# Side-chain replacements in a minibinder against a TfoX/Sxy family protein

The target is a TfoX/Sxy family DNA transformation protein from a Verrucomicrobiota bacterium, possibly a single domain of it.

Target sequence: MGKSIESLPNIDLGLAVRLRQVGITDADALIQIGAGKAWQRLLRHGWQGGIDGLLRLEGAISGVRWTQIPFDRQQELCMEAVAYSQGVC

Starting binder, 87 residues: NSLREELRREARRLVRLERAYDRLDRQQEREFVRAFAGASPEEEEEIIRRIERRYLERMDRLFNAIMRVMRRIGEIRRAMEAEAAAQ

In silico complex, binder last:
Amino acid sequence: MGKSIESLPNIDLGLAVRLRQVGITDADALIQIGAGKAWQRLLRHGWQGGIDGLLRLEGAISGVRWTQIPFDRQQELCMEAVAYSQGVC
Amino acid sequence: NSLREELRREARRLVRLERAYDRLDRQQEREFVRAFAGASPEEEEEIIRRIERRYLERMDRLFNAIMRVMRRIGEIRRAMEAEAAAQ
Repeated sequence: MGKSIESLPNIDLGLAVRLRQVGITDADALIQIGAGKAWQRLLRHGWQGGIDGLLRLEGAISGVRWTQIPFDRQQELCMEAVAYSQGVC
Repeated sequence: NSLREELRREARRLVRLERAYDRLDRQQEREFVRAFAGASPEEEEEIIRRIERRYLERMDRLFNAIMRVMRRIGEIRRAMEAEAAAQ
């Protein structure tokens, strides 16, 4: 059985509940979907999270704190988020 | 030398901002733990929205400040590399 969502870095209790609400119920499911699509699914279900939420999901998949994601990768994700939701990057 | 000094200042600023962000994140988590302890499943959505709204603006401001500092650090490091290559 895959690891629980709560065991991943960057995932707090509220975000864990949000992920389960959209059918992402363990770490393997999050890894399979990827940070970008998971974040978009959350936004479509009414989540008010910002771009930091996208970085939290990427870090959770990669096993690191979101601030430790390589800067070029952070910028890619920020640009992706802007294209989807007009976020700040 | 002045680039290295600026890099050190920006690195210290980054640490302070990350600590402030982490403090708010921990406060938010404690509120979630308390609120869910007595909640029915029907109450979860309203609890999540209320707590998320309470922290949204401050955490967003800190996140954006962190991103600006990280961007500046990247710029400084590239400038230092260009200086080294020119020598």

The binder lays two helices across the target. At one end it covers target Asp12, Leu13, Gly14 and Val17, beside Arg18 and Trp47. At the other it meets target Ile51, Leu55, Trp66, Thr67 and Phe71, with salt bridges to Arg56 and Arg65 nearby. All structures and outcomes here are computed, from assessments of predicted interfaces, and none is measured.

## The Phe71 face and the Asp12 edge

The first candidate is G74Y, at a glycine in the binder's second helix that has no consistent contact with the target. Predicted affinity rises sharply. Tyr74 lies against target Phe71 and Asp72 and hydrogen bonds to the latter, so the ring probably helps by covering unused surface. This becomes the current lead.

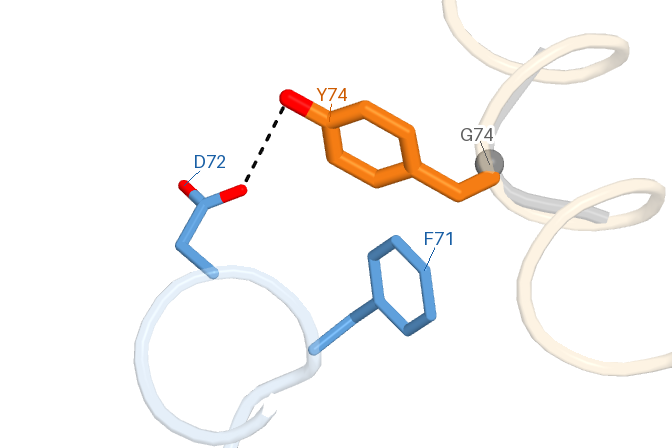
G74Y with target Phe71 and Asp72, showing the old side chain in gray, the new one in orange and target residues in blue. Dashes in these pictures mark polar contacts in a single prediction; a bond that most other predictions lack is treated as absent in the text.

In E29Q+M70L, binder Glu29 starts beside the like-charged target Asp12 and bonds to the Leu13 backbone, while binder Met70 rests on target Thr67 and Phe71. The pair comes out ahead in the prediction and is carried forward. Both new residues keep these contacts. Relief of charge repulsion or a better-fitting leucine could explain the gain.

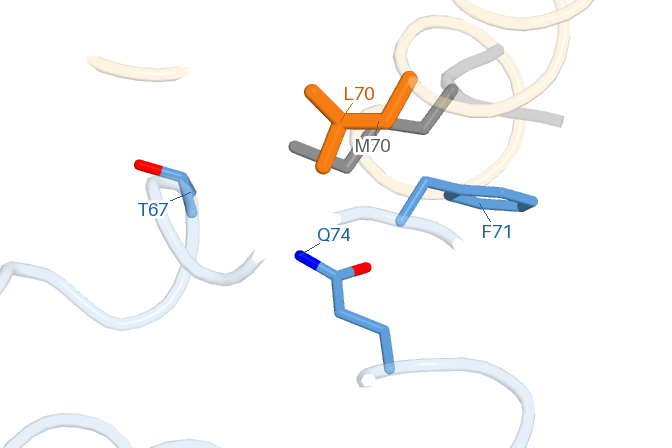
M70L with target Thr67, Phe71 and Gln74.

## Around Leu13, Val17 and Trp47

I48V shortens a binder residue touching target Val17, Arg18 and Trp47. Predicted affinity is essentially unchanged, and the lead stands. Valine keeps those partners and adds Gly14, suggesting that either branched side chain fits.

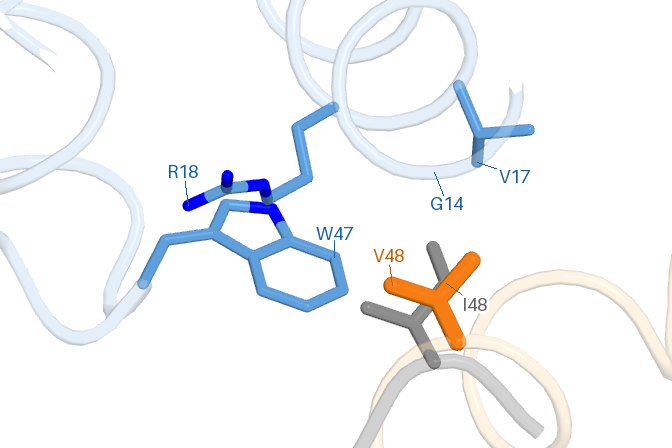
I48V with target Gly14, Val17, Arg18 and Trp47.

F32Y+E43Q changes binder Phe32, which covers target Asp12, Leu13 and Gly14, and Glu43, which makes no lasting contact. The candidate scores level with the current lead and is not retained. Tyr32 covers the same patch and Gln43 stays off the interface, so the added hydroxyl appears to matter little.

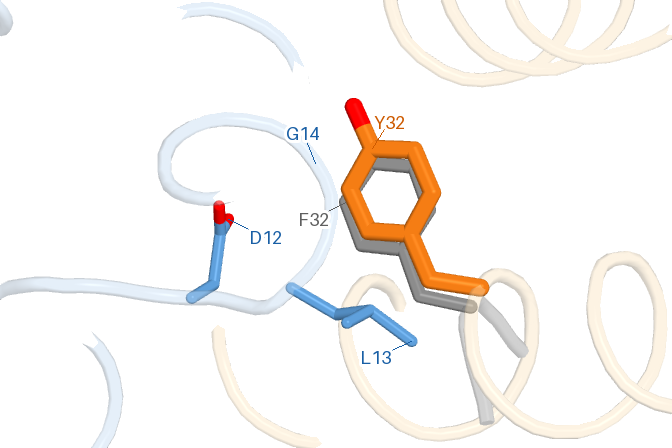
F32Y with target Asp12, Leu13 and Gly14.

Q29E+E52G alters binder Gln29, against target Asp12 and the Leu13 backbone, and binder Glu52, salt-bridged to target Arg18. The prediction is about even, leaving the lead in place. The like-charge pairing with Asp12 returns and the salt bridge disappears. Neither seems decisive, although the two replacements could offset each other.

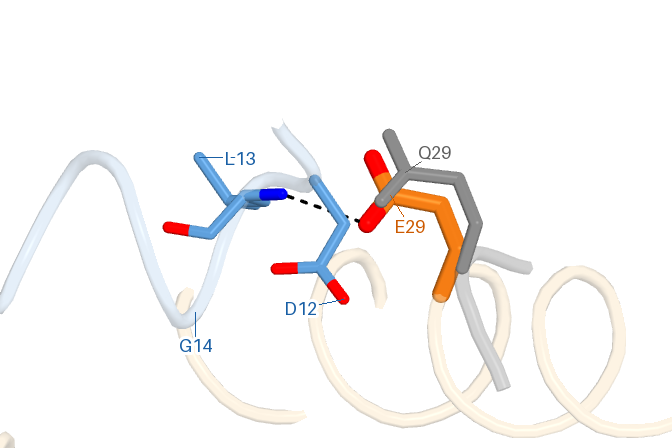
Q29E with target Asp12, Leu13 and Gly14.

E44W+E45P replaces binder glutamates that touch target Val17 and Trp47, respectively. It is expected to be a weaker binder. Trp44 still meets Val17, but Pro45 only grazes target Gln21, and binder Ile48 and Arg49 lose contacts with target Trp47 and Gly46. Proline may disturb the helix, though its effect is not isolated.

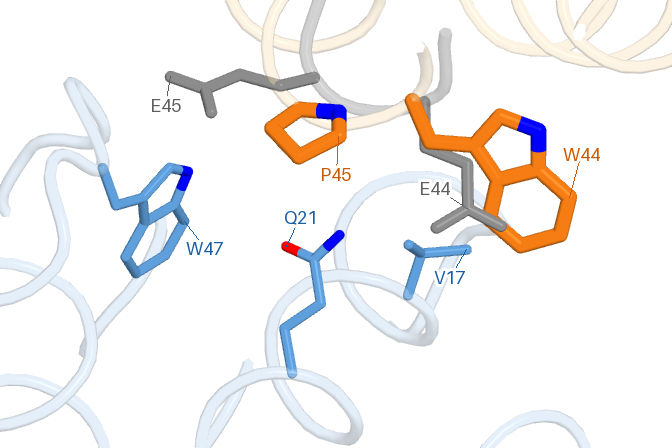
E44W+E45P with target Val17, Gln21 and Trp47.

## Leu55, Trp66 and the flanking surfaces

M67N replaces a binder methionine resting on target Leu55. It underperforms in silico. Asn67 leaves Leu55 and merely brushes target Phe71 and Gln74, suggesting that a short polar side chain fills this space poorly.

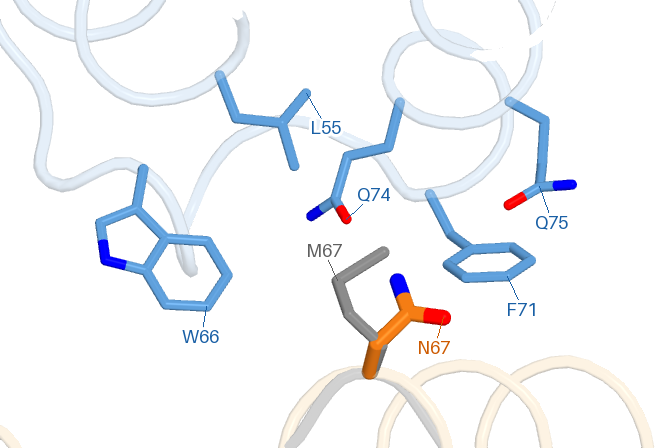
M67N with target Leu55, Trp66, Phe71, Gln74 and Gln75.

E44I revisits the binder glutamate against target Val17. Predicted affinity holds steady, and the lead is unchanged. Ile44 hardly reaches Val17, so the extra hydrophobicity probably finds little to bury.

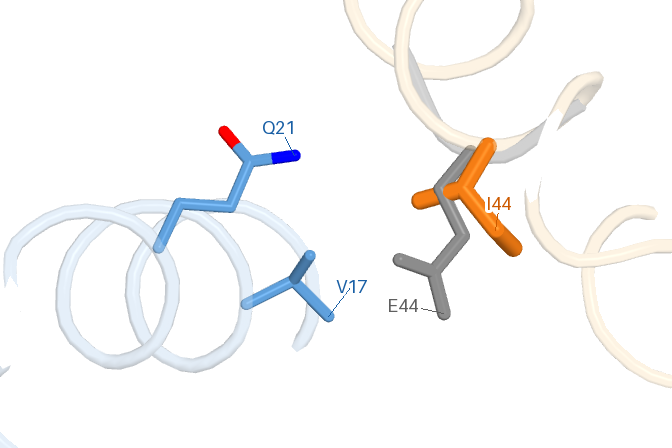
E44I with target Val17 and Gln21.

In R49H+I66T, binder Arg49 initially bonds to the target Gly46 backbone and lies on Trp47, while binder Ile66 contacts target Trp66. The candidate scores far below the current lead. His49 loses both interactions and only skims target Arg18 and Gln48. Thr66 still meets Trp66 but offers less nonpolar surface. Either change could be responsible.

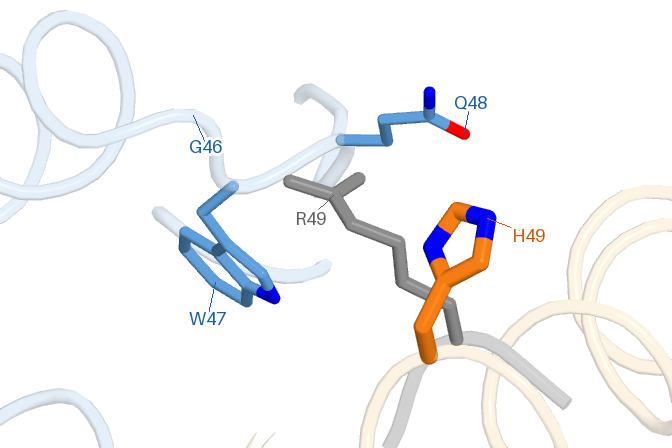
R49H with target Gly46, Trp47 and Gln48.

Y74E exchanges the binder ring that covers target Phe71 and bonds to Asp72. Predicted affinity falls. Glu74 touches only Phe71, which binder Leu70 no longer contacts, and a new salt bridge from binder Arg78 to target Asp72 does not compensate. As with glycine, the missing aromatic surface is a likely cause.

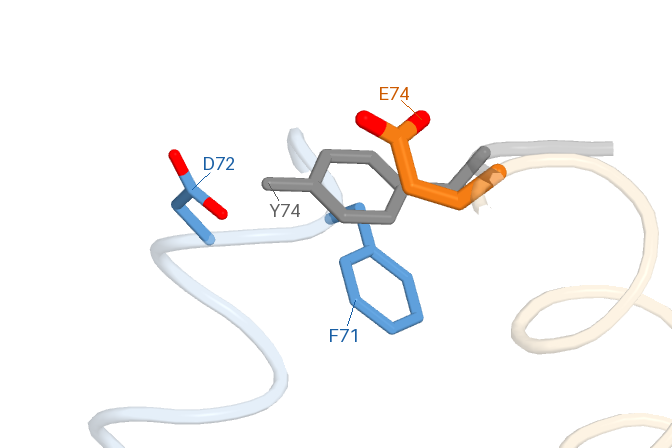
Y74E with target Phe71 and Asp72.

F63M+R71V changes binder Phe63, seated among target Ile51, Asp52, Leu55 and Trp66, and binder Arg71, which lies on target Phe71 and bonds to Gln75. It comes out far behind in the prediction. The binder shifts position, Met63 retains only Ile51 and Asp52, and Val71 meets target Met79. Binder Glu18 also loses its bonds to target Arg65 and Thr67. Together, the replacements appear to unseat this end of the interface.

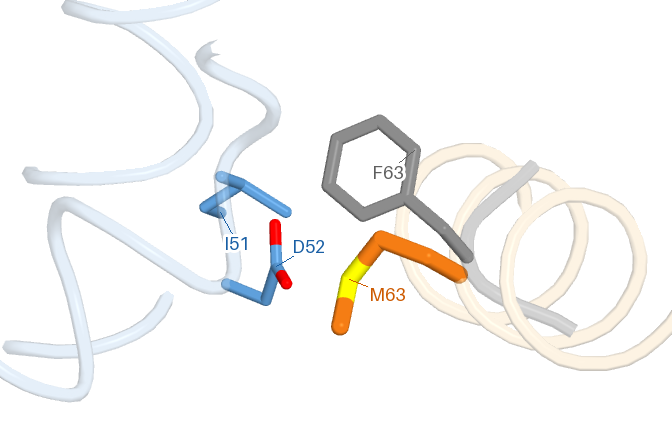
F63M with target Ile51 and Asp52, the previous binder superimposed on the new pose.

R71I alone replaces the same binder arginine, with its contacts to target Phe71 and Gln75. The candidate scores below the lead. Ile71 keeps Phe71 but cannot bond to Gln75, while binder Leu70 and Tyr74 lose packing against target Thr67 and Asp72. A short, branched residue may support this local arrangement less well.

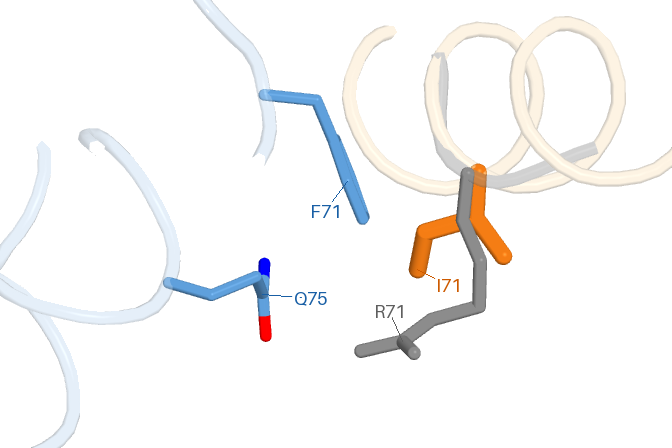
R71I with target Phe71 and Gln75.

F63W+R71I combines that replacement with a larger ring at binder position 63, amid target Ile51, Asp52, Leu55 and Trp66. Predicted affinity falls steeply. Trp63 keeps all these partners, but Ile71 scarcely reaches target Gln75, and binder Glu18 again loses its bonds. The drop exceeds that of R71I alone, suggesting that tryptophan is too bulky here.

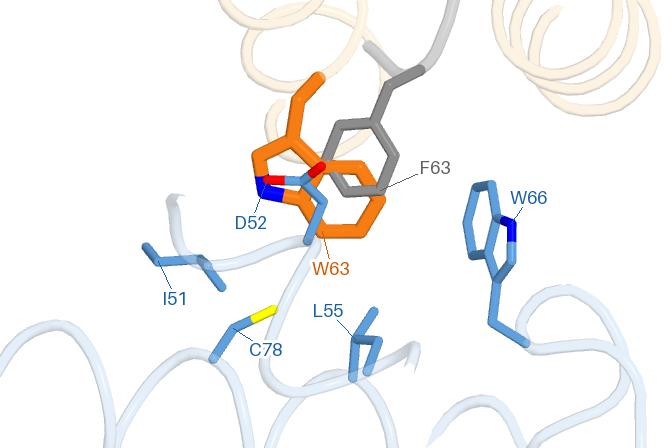
F63W with target Ile51, Asp52, Leu55, Trp66 and Cys78.

## The Leu13 patch

Q29F+F32Y changes binder Gln29, which touches target Asp12 and bonds to the Leu13 backbone, and binder Phe32, over target Asp12 through Gly14. The pair underperforms in silico. Tyr32 preserves its contacts, whereas Phe29 touches Leu13 without the hydrogen bond. F32Y was tolerated earlier, so losing that bond is the likelier cause.

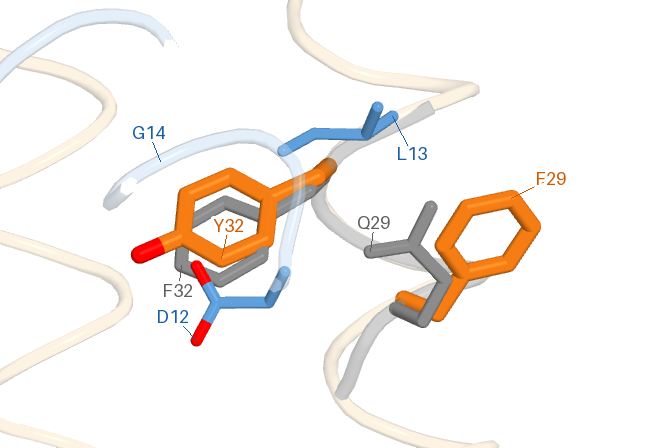
Q29F+F32Y with target Asp12, Leu13 and Gly14.

F36L+I47V shrinks binder Phe36, which spans target Leu13 and Val17, and Ile47, which has no regular target contact. A weaker binder is expected. Leu36 reaches only Leu13, and Val47 remains off the interface. Reduced coverage of Val17 is a plausible reason, though Val47 could affect the binder's own packing.

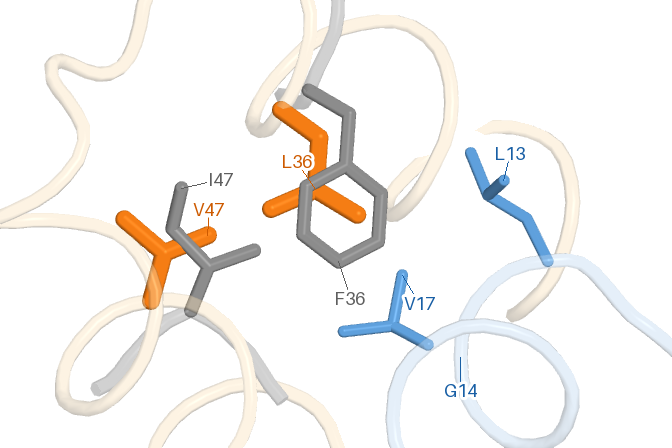
F36L+I47V with target Leu13, Gly14 and Val17.

## The helix bearing Phe71, Gln74 and Gln75

F32Y+M67W alters the binder ring over target Asp12 through Gly14 and the methionine on target Leu55. It outperforms the current lead in silico and succeeds it. Tyr32 keeps the same contacts, while Trp67 lies against target Phe71 and Gln75 and hydrogen bonds to Gln74. Binder Tyr21 gains a bond to target Trp66, although binder Arg71 and Tyr74 lose theirs to Gln75 and Asp72. Given the earlier results with F32Y, the broad tryptophan ring is the probable contributor, but it is never tested alone.

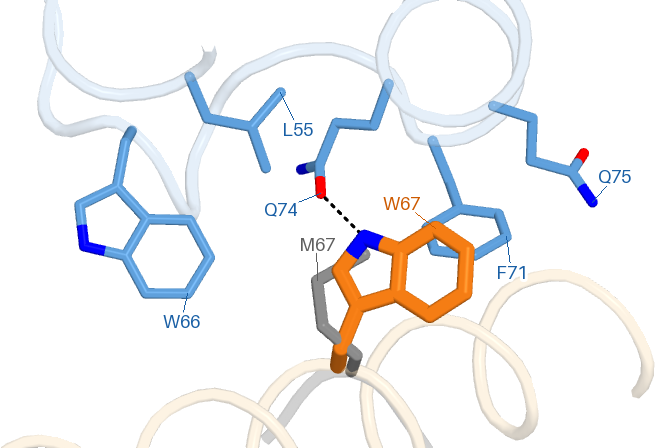
M67W with target Leu55, Trp66, Phe71, Gln74 and Gln75.

E44Y+L70Y replaces binder Glu44, on target Val17, and Leu70, on target Thr67 and Phe71. It comes out behind in the prediction. Tyr44 stays on Val17, and Tyr70 meets Phe71 and bonds to the Thr67 backbone. However, binder Glu18 and Tyr21 lose bonds to target Arg65, Thr67 and Trp66. Crowding by Tyr70 is one possible explanation.

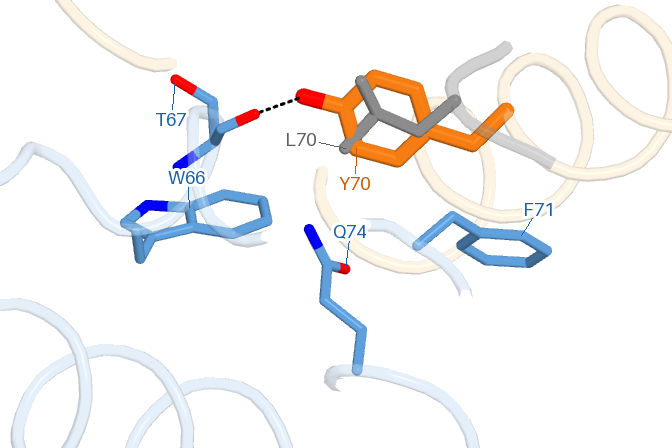
L70Y with target Trp66, Thr67, Phe71 and Gln74.

## The interface as a whole

The best design carries E29Q+F32Y+M67W+M70L+G74Y. It scores far above the starting binder, and its interface is predicted with confidence.

Final sequence: NSLREELRREARRLVRLERAYDRLDRQQQREYVRAFAGASPEEEEEIIRRIERRYLERMDRLFNAIWRVLRRIYEIRRAMEAEAAAQ

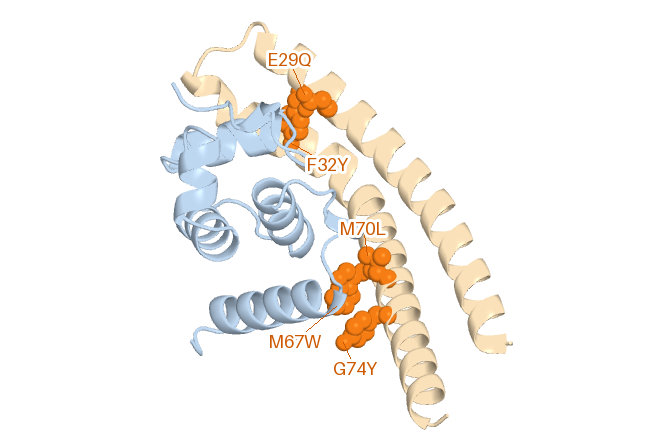
The final complex, with the target in pale blue, the binder in pale orange and side chains that differ from the start as orange spheres.

The predictions favor broad coverage of target Phe71 and its neighbors, using binder Tyr74, Trp67, Leu70 and Arg71. Binder position 63 appears best filled by phenylalanine, with Ile66 beside it on target Trp66. Binder Glu18, Tyr21, Asp22 and Asp25 supply polar contacts around target Arg56 and Arg65, although they are never varied.

At the other end, the predictions favor aromatic rings at binder positions 32 and 36 over the target's Leu13 patch, a side chain at 29 that can bond to the Leu13 backbone, and Arg49 reaching target Gly46 and Trp47. Binder positions 44 and 48 allow some variation.

The predictions disfavor asparagine at binder position 67, glutamate at 74 and short branched residues at 71. Combined replacements also caution against proline at 45, threonine at 66, and larger rings at 63 or 70.